The target is a bacterial TIM barrel protein, possibly just one domain of it. The binding site combines an exposed strand edge, a neighbouring hydrophobic helix surface and nearby loops.

Target sequence: AQALGATQITLHPGAHVGAGPEAGIKQIVKGLNEVLWKEQIPQIALETMAGKGTEIGRTFDELAAIIDGVTLNDKLSVTLDTCHINDAGYNVKDDFDGVLVEFDKIM

Starting binder, an 85-residue minibinder: QFDVEVDARRRFIRLRPKRPGVTLLEAYHEALRTAAARGKPLPFPSGSSPPRFERFPPRGAPRTRIIEFSTGKRRYRVVFNFPPQ

Predicted starting complex, target first:
């Protein structure tokens, strides 16, 4: 087996740059559908983002929407970054168990 | 309920669940138990109620730690990554 990173690659989902989050999600889905292929070995782990500027991936719902839109979504996963989700407004400091429960419900 | 691998040099815990349907919450609590048992606690204590922290993460806790968790075909990753102290 290879080093840890050889089987999974973390990716920032992207930004909508003023087009609105729904349009941005559609563009990210389109891009992923164009680059994923059935035989690829590494999974693409979408990273939870703080939501600075027009970043997409601030919420678990946004990541779920991306995954639901991608045809080969068995090639997708999630990297949950505690600093990012804390900045995004999830209660990591006082109720991290509750954050994980929410993640499990949505994902 | 997990096969557990610890890599202290790379500061991660890898959990392979023994059954389908294991949740990220279950994996997190197993990782807390594993880290505590090896004297290398994660930044969050185990239990039903995390304590309030004066800062995030608590003083002396590692600023970065990774938990990897597989559910059959998908590998999730939780990165505990915090501002400098």
């Amino acid at each position: 087996a290879q080093a840890l990173g050889a089987t999974q690659i973390t990716l920032h989902p992207g930004a909508h740059v003023g087009a609105g989050p729904e349009a941005g999600i559609k563009q990210i889905v389109k891009g992923l559908n164009e680059v994923l292929w059935k035989e690829q070995i590494p999974q693409i782990a979408l990273e939870t983002m703080a939501g600075k500027g027009t970043e997409i991936g601030r919420t678990f719902d946004e990541l779920a929407a991306i995954i639901d839109g991608v045809t080969l979504n068995d090639k997708l996963s999630v990297t949950l970054d505690t600093c990012h989700i804390n900045d995004a407004g999830y209660n990591v400091k006082d109720d991290f168990d509750g954050v994980l429960v929410e993640f499990d419900k949505i994902m | 309920q997990f096969d557990v691998e610890v890599d202290a040099r790379r500061r991660f815990i890898r959990l392979r669940p023994k059954r389908p349907g294991v949740t990220l919450l279950e994996a997190y609590h197993e990782a807390l138990r594993t880290a505590a048992a090896r004297g290398k606690p994660l930044p969050f204590p185990s239990g039903s109620s995390p304590p309030r922290f004066e800062r995030f993460p608590p003083r002396g806790a590692p600023r970065t730690r990774i938990i990897e968790f597989s559910t059959g075909k998908r590998r999730y990753r939780v990165v505990f990554n915090f501002p400098p102290q």

Binder strand 4 pairs with target V78 to T82, while binder helix 1 lies against target F96, D97, L100, F103 and D104. All structures and binding effects here are inferred by computation, not observed. Each design adds mutations to the working design, the best binder so far, and is compared with it.

## Design 1

K73W+R74Q+V79N+P83F replaces three residues that hydrogen-bond to the target: K73 to Q43, R74 to N73 and L76, and V79 to L80 and T82. Binder P83 has no steady contact. The set is expected to reduce affinity. The binder shifts, W73 and Q74 detach, and N79 and F83 meet target T79 and C83 instead. Lost strand pairing probably contributes.

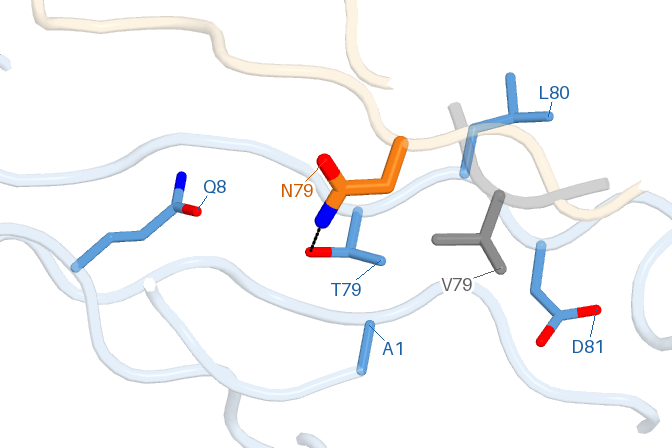
V79N near target T79, L80 and D81, with the old side chain gray, the new one orange and target residues blue. Dashes in these pictures mark polar contacts in a single prediction; a bond that most other predictions lack is treated as absent in the text.

## Design 2

In V22A+T34I+P51A+R75I, only R75 is well engaged beforehand, bonding to target T7, Q8, Q43 and S77; P51 grazes target K93. The combination is predicted to be advantageous and becomes the working design. I75 gives up the T7 bond but keeps the backbone bonds and packs on Q8. A β-branched residue may suit this strand, though the other mutations, which make no steady contact, could also matter.

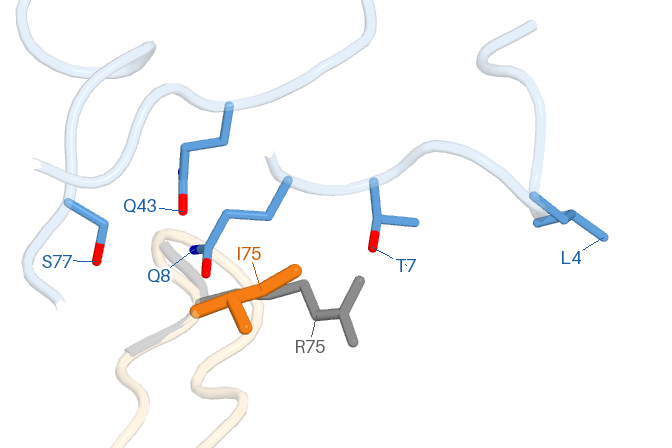
R75I near target T7, Q8, Q43 and S77.

## Design 3

F56D+K73R+Y76Q changes the unengaged F56, K73 with its bond to target Q43, and Y76, which rests on target V78 and F103. A weaker binder is expected. R73 reaches target D74, but Q76 only brushes the target strand, suggesting that the aromatic ring is missed.

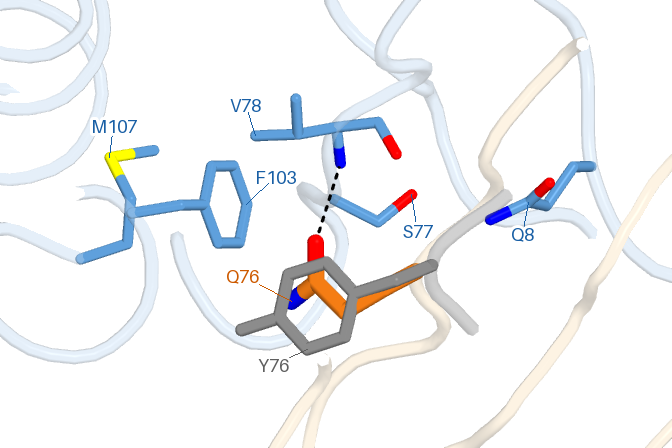
Y76Q near target V78 and F103.

## Design 4

L24K+K73S+R77V alters L24, which packs on target L80, L100 and F103, along with the backbone-bonded K73 and R77. It is predicted to diminish binding sharply. S73 and V77 keep those bonds. K24 forms a salt bridge with target D104 but leaves L80 and L100, probably a poor exchange for hydrophobic burial.

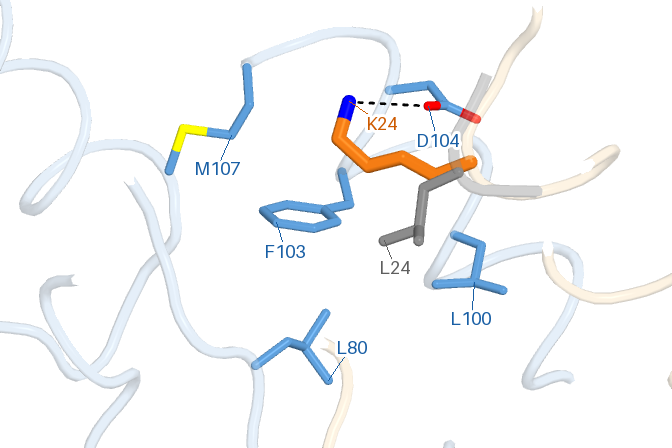
L24K near target L80, L100, F103 and D104.

## Design 5

L24I+F80W+P84F revisits L24 and changes F80, which lies on target T82 and F96, and the unengaged P84. Affinity is expected to fall. W80 keeps both partners and F84 finds none. I24 loses target L80, so side-chain shape may matter here as well as hydrophobicity.

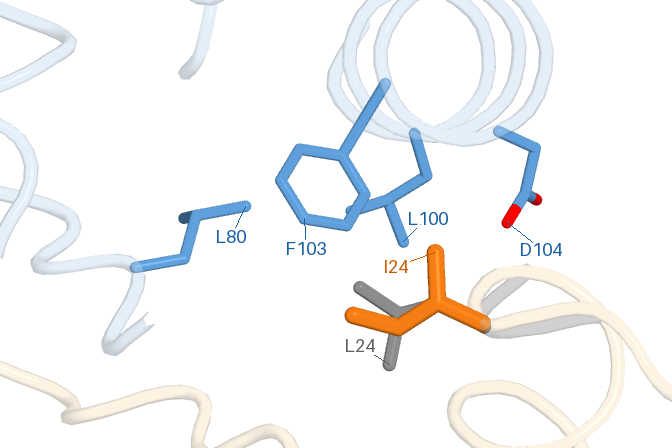
L24I near target L80, L100 and F103.

## Design 6

F44Y+K73L+R74T+R77A changes F44, resting on target T82, and three residues bonded to the target: K73 to Q43, R74 to N73 and L76, and R77 to V78 and L80. The set is predicted to be severely damaging. The binder docks differently, with Y44 at target F96 and D97 and the other three detached. This loop and strand may set the orientation.

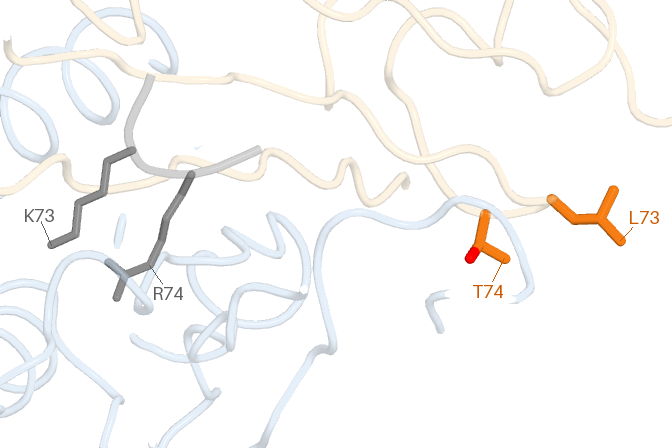
R74T and K73L, with the old binder laid onto the new pose and no target residue close enough to draw.

## Design 7

F53Y+R77W+V78F+F80L replaces the unengaged F53, strand-paired R77, lightly touching V78 and F80 on target T82 and F96. It is expected to reduce affinity. Y53, W77 and F78 all gain packing, but L80 loses target F96, and binder L24 loses target L80. Extra bulk apparently fails to compensate.

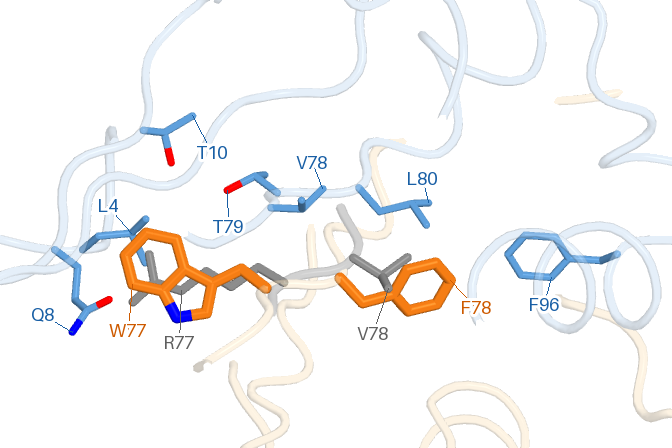
R77W and V78F near target L4, Q8, T79, L80 and F96.

## Design 8

T23N+L24R+L25Y+V79R changes the strand-paired V79 and three residues covering target D104 and the L100 patch. A much weaker binder is expected. No reliable binding arrangement emerges, so contacts cannot explain why, although arginine at 24 plausibly suits the hydrophobic patch poorly.

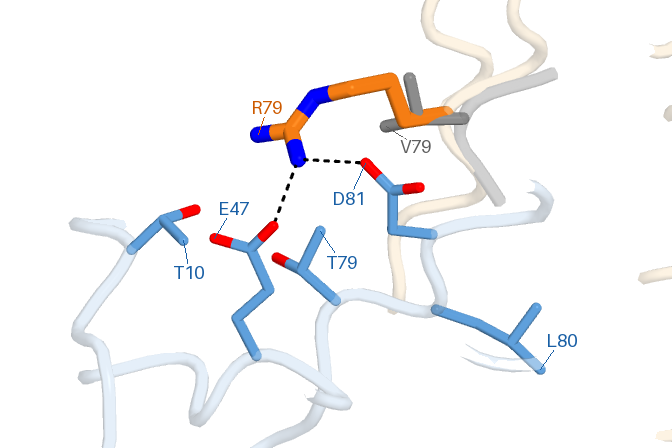
V79R near target T79, L80 and D81.

## Design 9

Y28H+F44A+V78L+V79Q alters Y28 on target F96 and L100, F44 on target T82, lightly touching V78 and strand-paired V79. The mutations are predicted to diminish binding. H28 keeps its partners, L78 packs on target L80 and F96, and Q79 adds a bond to target D81. However, A44 detaches and the binder shifts, leaving no clear single cause.

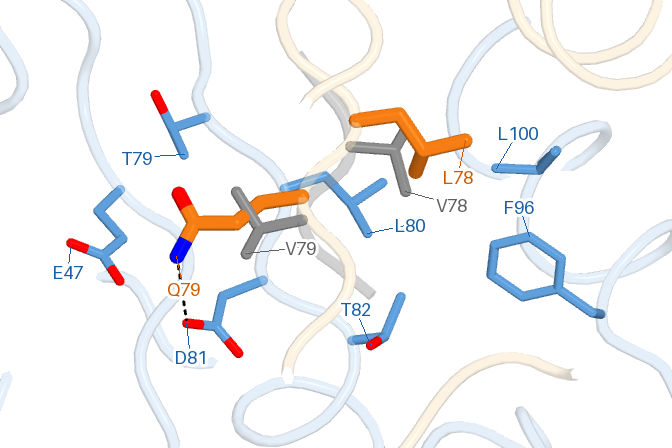
V79Q and V78L near target L80, D81, T82 and F96.

## Design 10

Y28R+F53L+K73L+F80N replaces Y28 and F80, both against target F96, plus the unengaged F53 and K73 at target Q43. A large drop in affinity is expected. R28 gains a salt bridge to target D97, L53 meets target K93, and L73 keeps its bond. N80 bonds to target T82 but abandons F96, so lost aromatic packing may outweigh the polar gains.

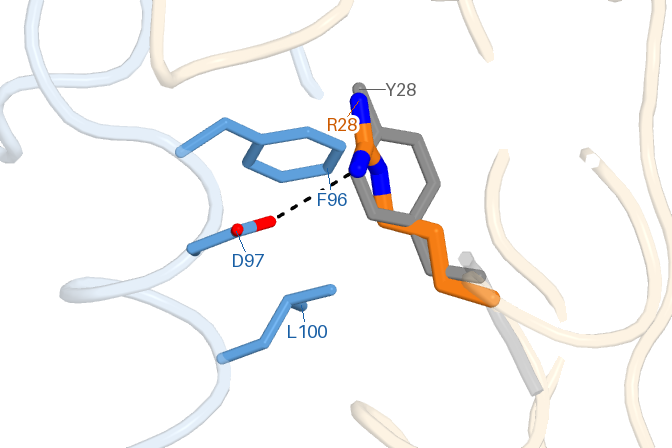
Y28R near target F96, D97 and L100.

## Design 11

S49D+P50L+K73R changes two helix 2 residues that skim target K93 and D94, and K73 at target Q43. It is expected to enhance affinity greatly and becomes the working design. D49 has no steady contact, but L50 packs on target K93 and F96, and R73 forms a salt bridge with target D74. Binder A51 also gains a backbone bond to K93, perhaps helped by removing the neighbouring proline. The credit cannot be divided, and K73R also appeared in design 3, without the salt bridge.

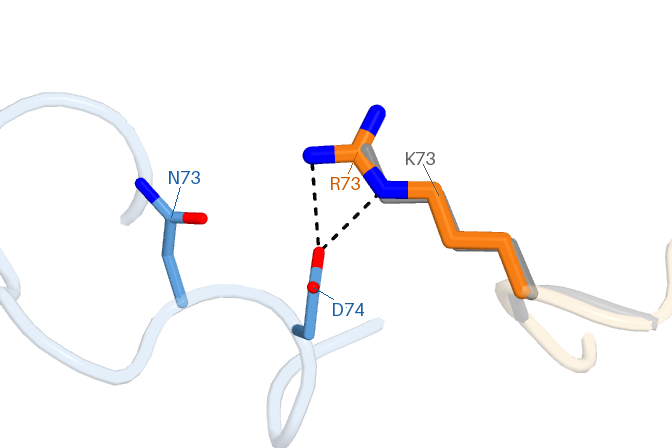
K73R near target N73 and D74.

## Design 12

Y28D+L50M+I75M+V78R changes Y28 and L50, both on target F96, I75 at target Q8, and V78, which grazes target L80, T82 and F96. This is predicted to be highly damaging, and the model cannot place the binder confidently. Two new charges beside a hydrophobic surface are a possible cause.

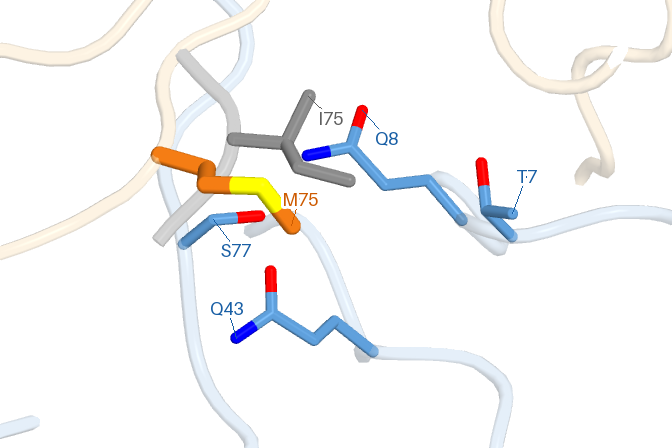
I75M near target Q8, Q43 and S77.

## Design 13

H29K+I75Q+V79Y alters H29, bonded to target D97, I75 against target Q8, and strand-paired V79. The result is expected to be a weaker binder. K29 forms a salt bridge with D97, and Y79 stays paired while packing on target T79. Q75 loses its Q8 packing and binder R73 its salt bridge, either of which may contribute.

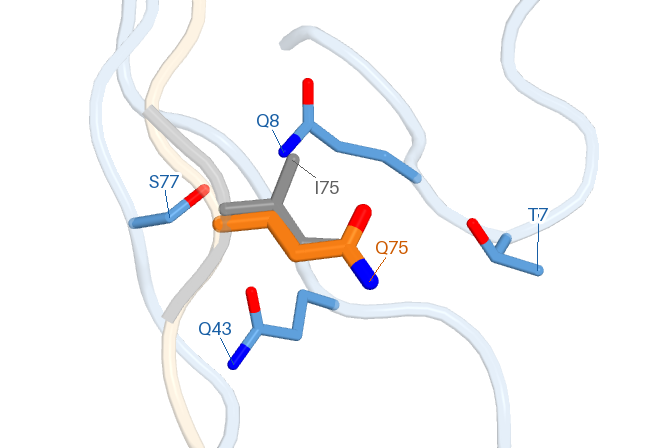
I75Q near target Q8, Q43 and S77.

## Design 14

F12S+P57G+I75L+Y76K replaces the unengaged F12, P57 on target C83, I75 on target Q8, and Y76 on target V78 and F103. Binding is predicted to diminish greatly. The binder shifts and none of the new residues holds a contact. Lysine probably fits the hydrophobic site of Y76 poorly, and losing F12 might disturb the binder's fold.

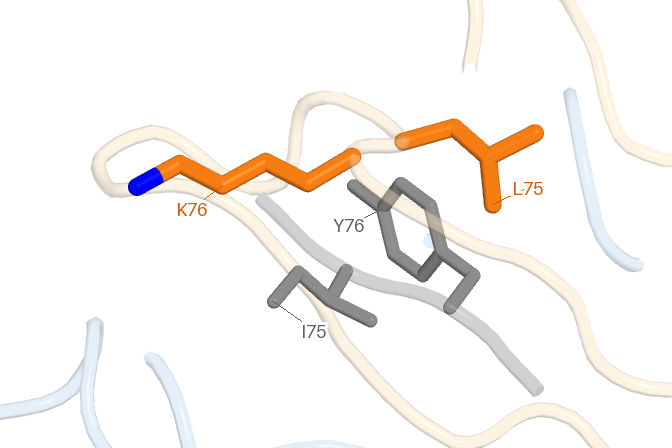
I75L and Y76K, with the old binder laid onto the new pose and no target residue close enough to draw.

## Design 15

L25I+A51S+Y76N changes L25 on target D97 and L100, A51 bonded to target K93, and Y76 on target V78 and F103. It is expected to reduce affinity substantially. I25 keeps its contacts and S51 keeps the backbone pairing. N76 exchanges packing for a bond to the target V78 backbone, again suggesting that the ring matters.

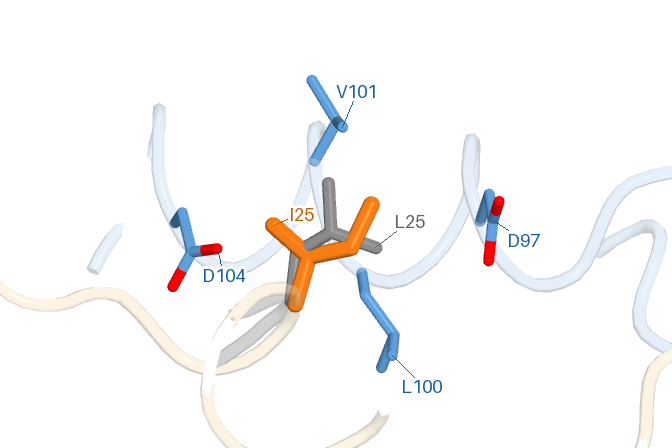
L25I near target D97, L100 and D104.

## Design 16

Y28E+F56M+R74K+F80M replaces Y28 and F80 on target F96, F56 on target N86 and V92, and R74, bonded to target N73 and L76. A far weaker binder is expected. It shifts, with M56 detached and K74 and M80 making only glancing contact. E28 leaves F96 and approaches target D97, where like charges probably repel.

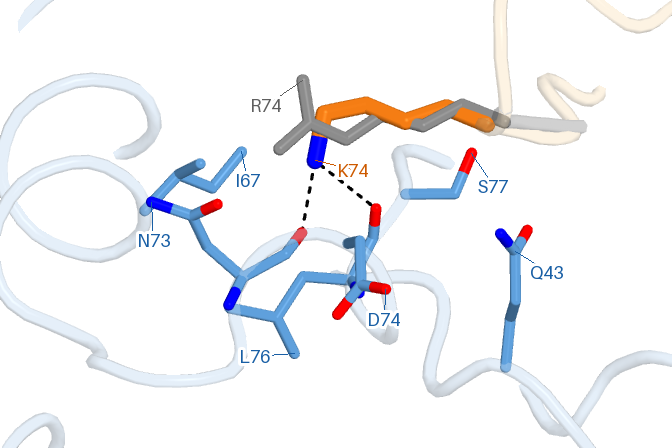
R74K near target N73, L76 and S77.

## Design 17

G47S+F53A+E54L+I75L alters I75 at target Q8 and three residues at target K93, of which F53 makes a hydrogen bond. The set is predicted to be strongly damaging. S47 bonds to target D97, L54 packs on target N86, V92 and K93, and L75 keeps its contacts. Yet A53 detaches and binder A51 loses its backbone pairing with K93, which may be the larger effect.

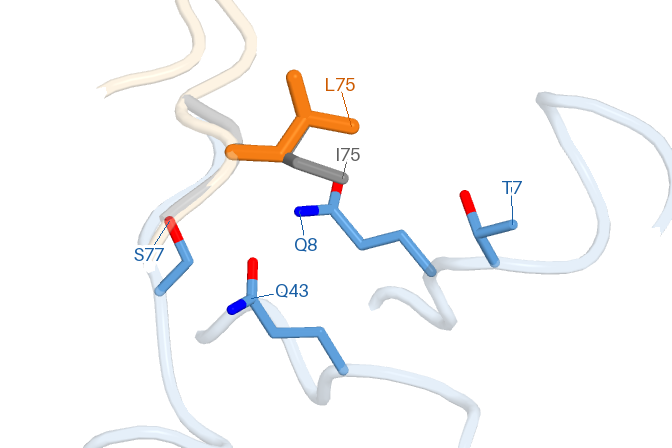
I75L near target Q8, Q43 and S77.

## Design 18

E54Q+F56L+F80K changes E54, grazing target K93, F56 on target N86 and V92, and F80 on target T82 and F96. Affinity is expected to fall steeply. Q54 and L56 have no steady partners, K80 moves to target C83, and binder A51 loses its pairing with K93. Removing two aromatic contacts is a likely cause.

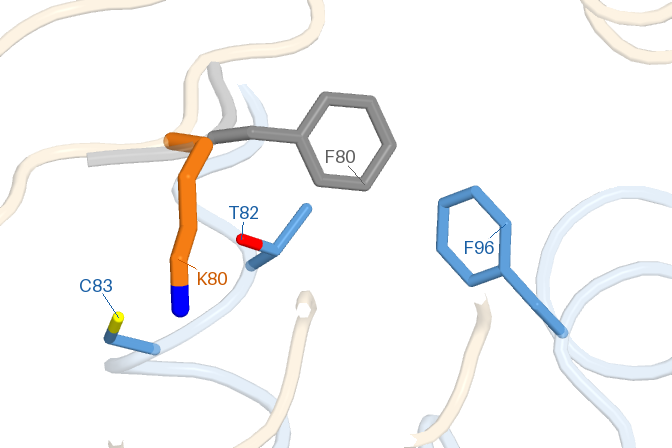
F80K near target T82, C83 and F96.

## What the target wants

The best binder is design 11, which carries V22A+T34I+S49D+P50L+P51A+K73R+R75I. It has a confidently modelled interface and is expected to be a much stronger binder than the start.

Final sequence: QFDVEVDARRRFIRLRPKRPGATLLEAYHEALRIAAARGKPLPFPSGSDLARFERFPPRGAPRTRIIEFSTGRRIYRVVFNFPPQ

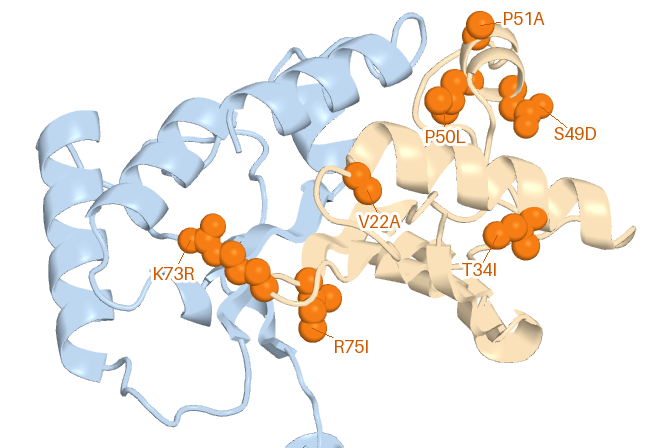
The final complex, with the target pale blue, the binder pale orange and side chains that differ from the start as orange spheres.

Because mutations came in groups, individual preferences remain inferences. The predictions favor keeping binder positions 75 to 79 aligned with the target strand, with isoleucine at 75 and backbone pairing at 77 and 79. They favor leucines at binder 24, 25 and 50 and aromatics at 28, 76 and 80, together covering target V78, L80, F96, L100 and F103.

Around this core, the favored binder residues are R73 at target D74, R74 at the target N73 and L76 backbone, H29 at target D97, F56 at target N86 and V92, and A51 and F53 at target K93. The predictions argue against charged or small polar side chains at binder 24, 28, 76 and 80, and against added contacts that cost existing hydrophobic packing or backbone bonds.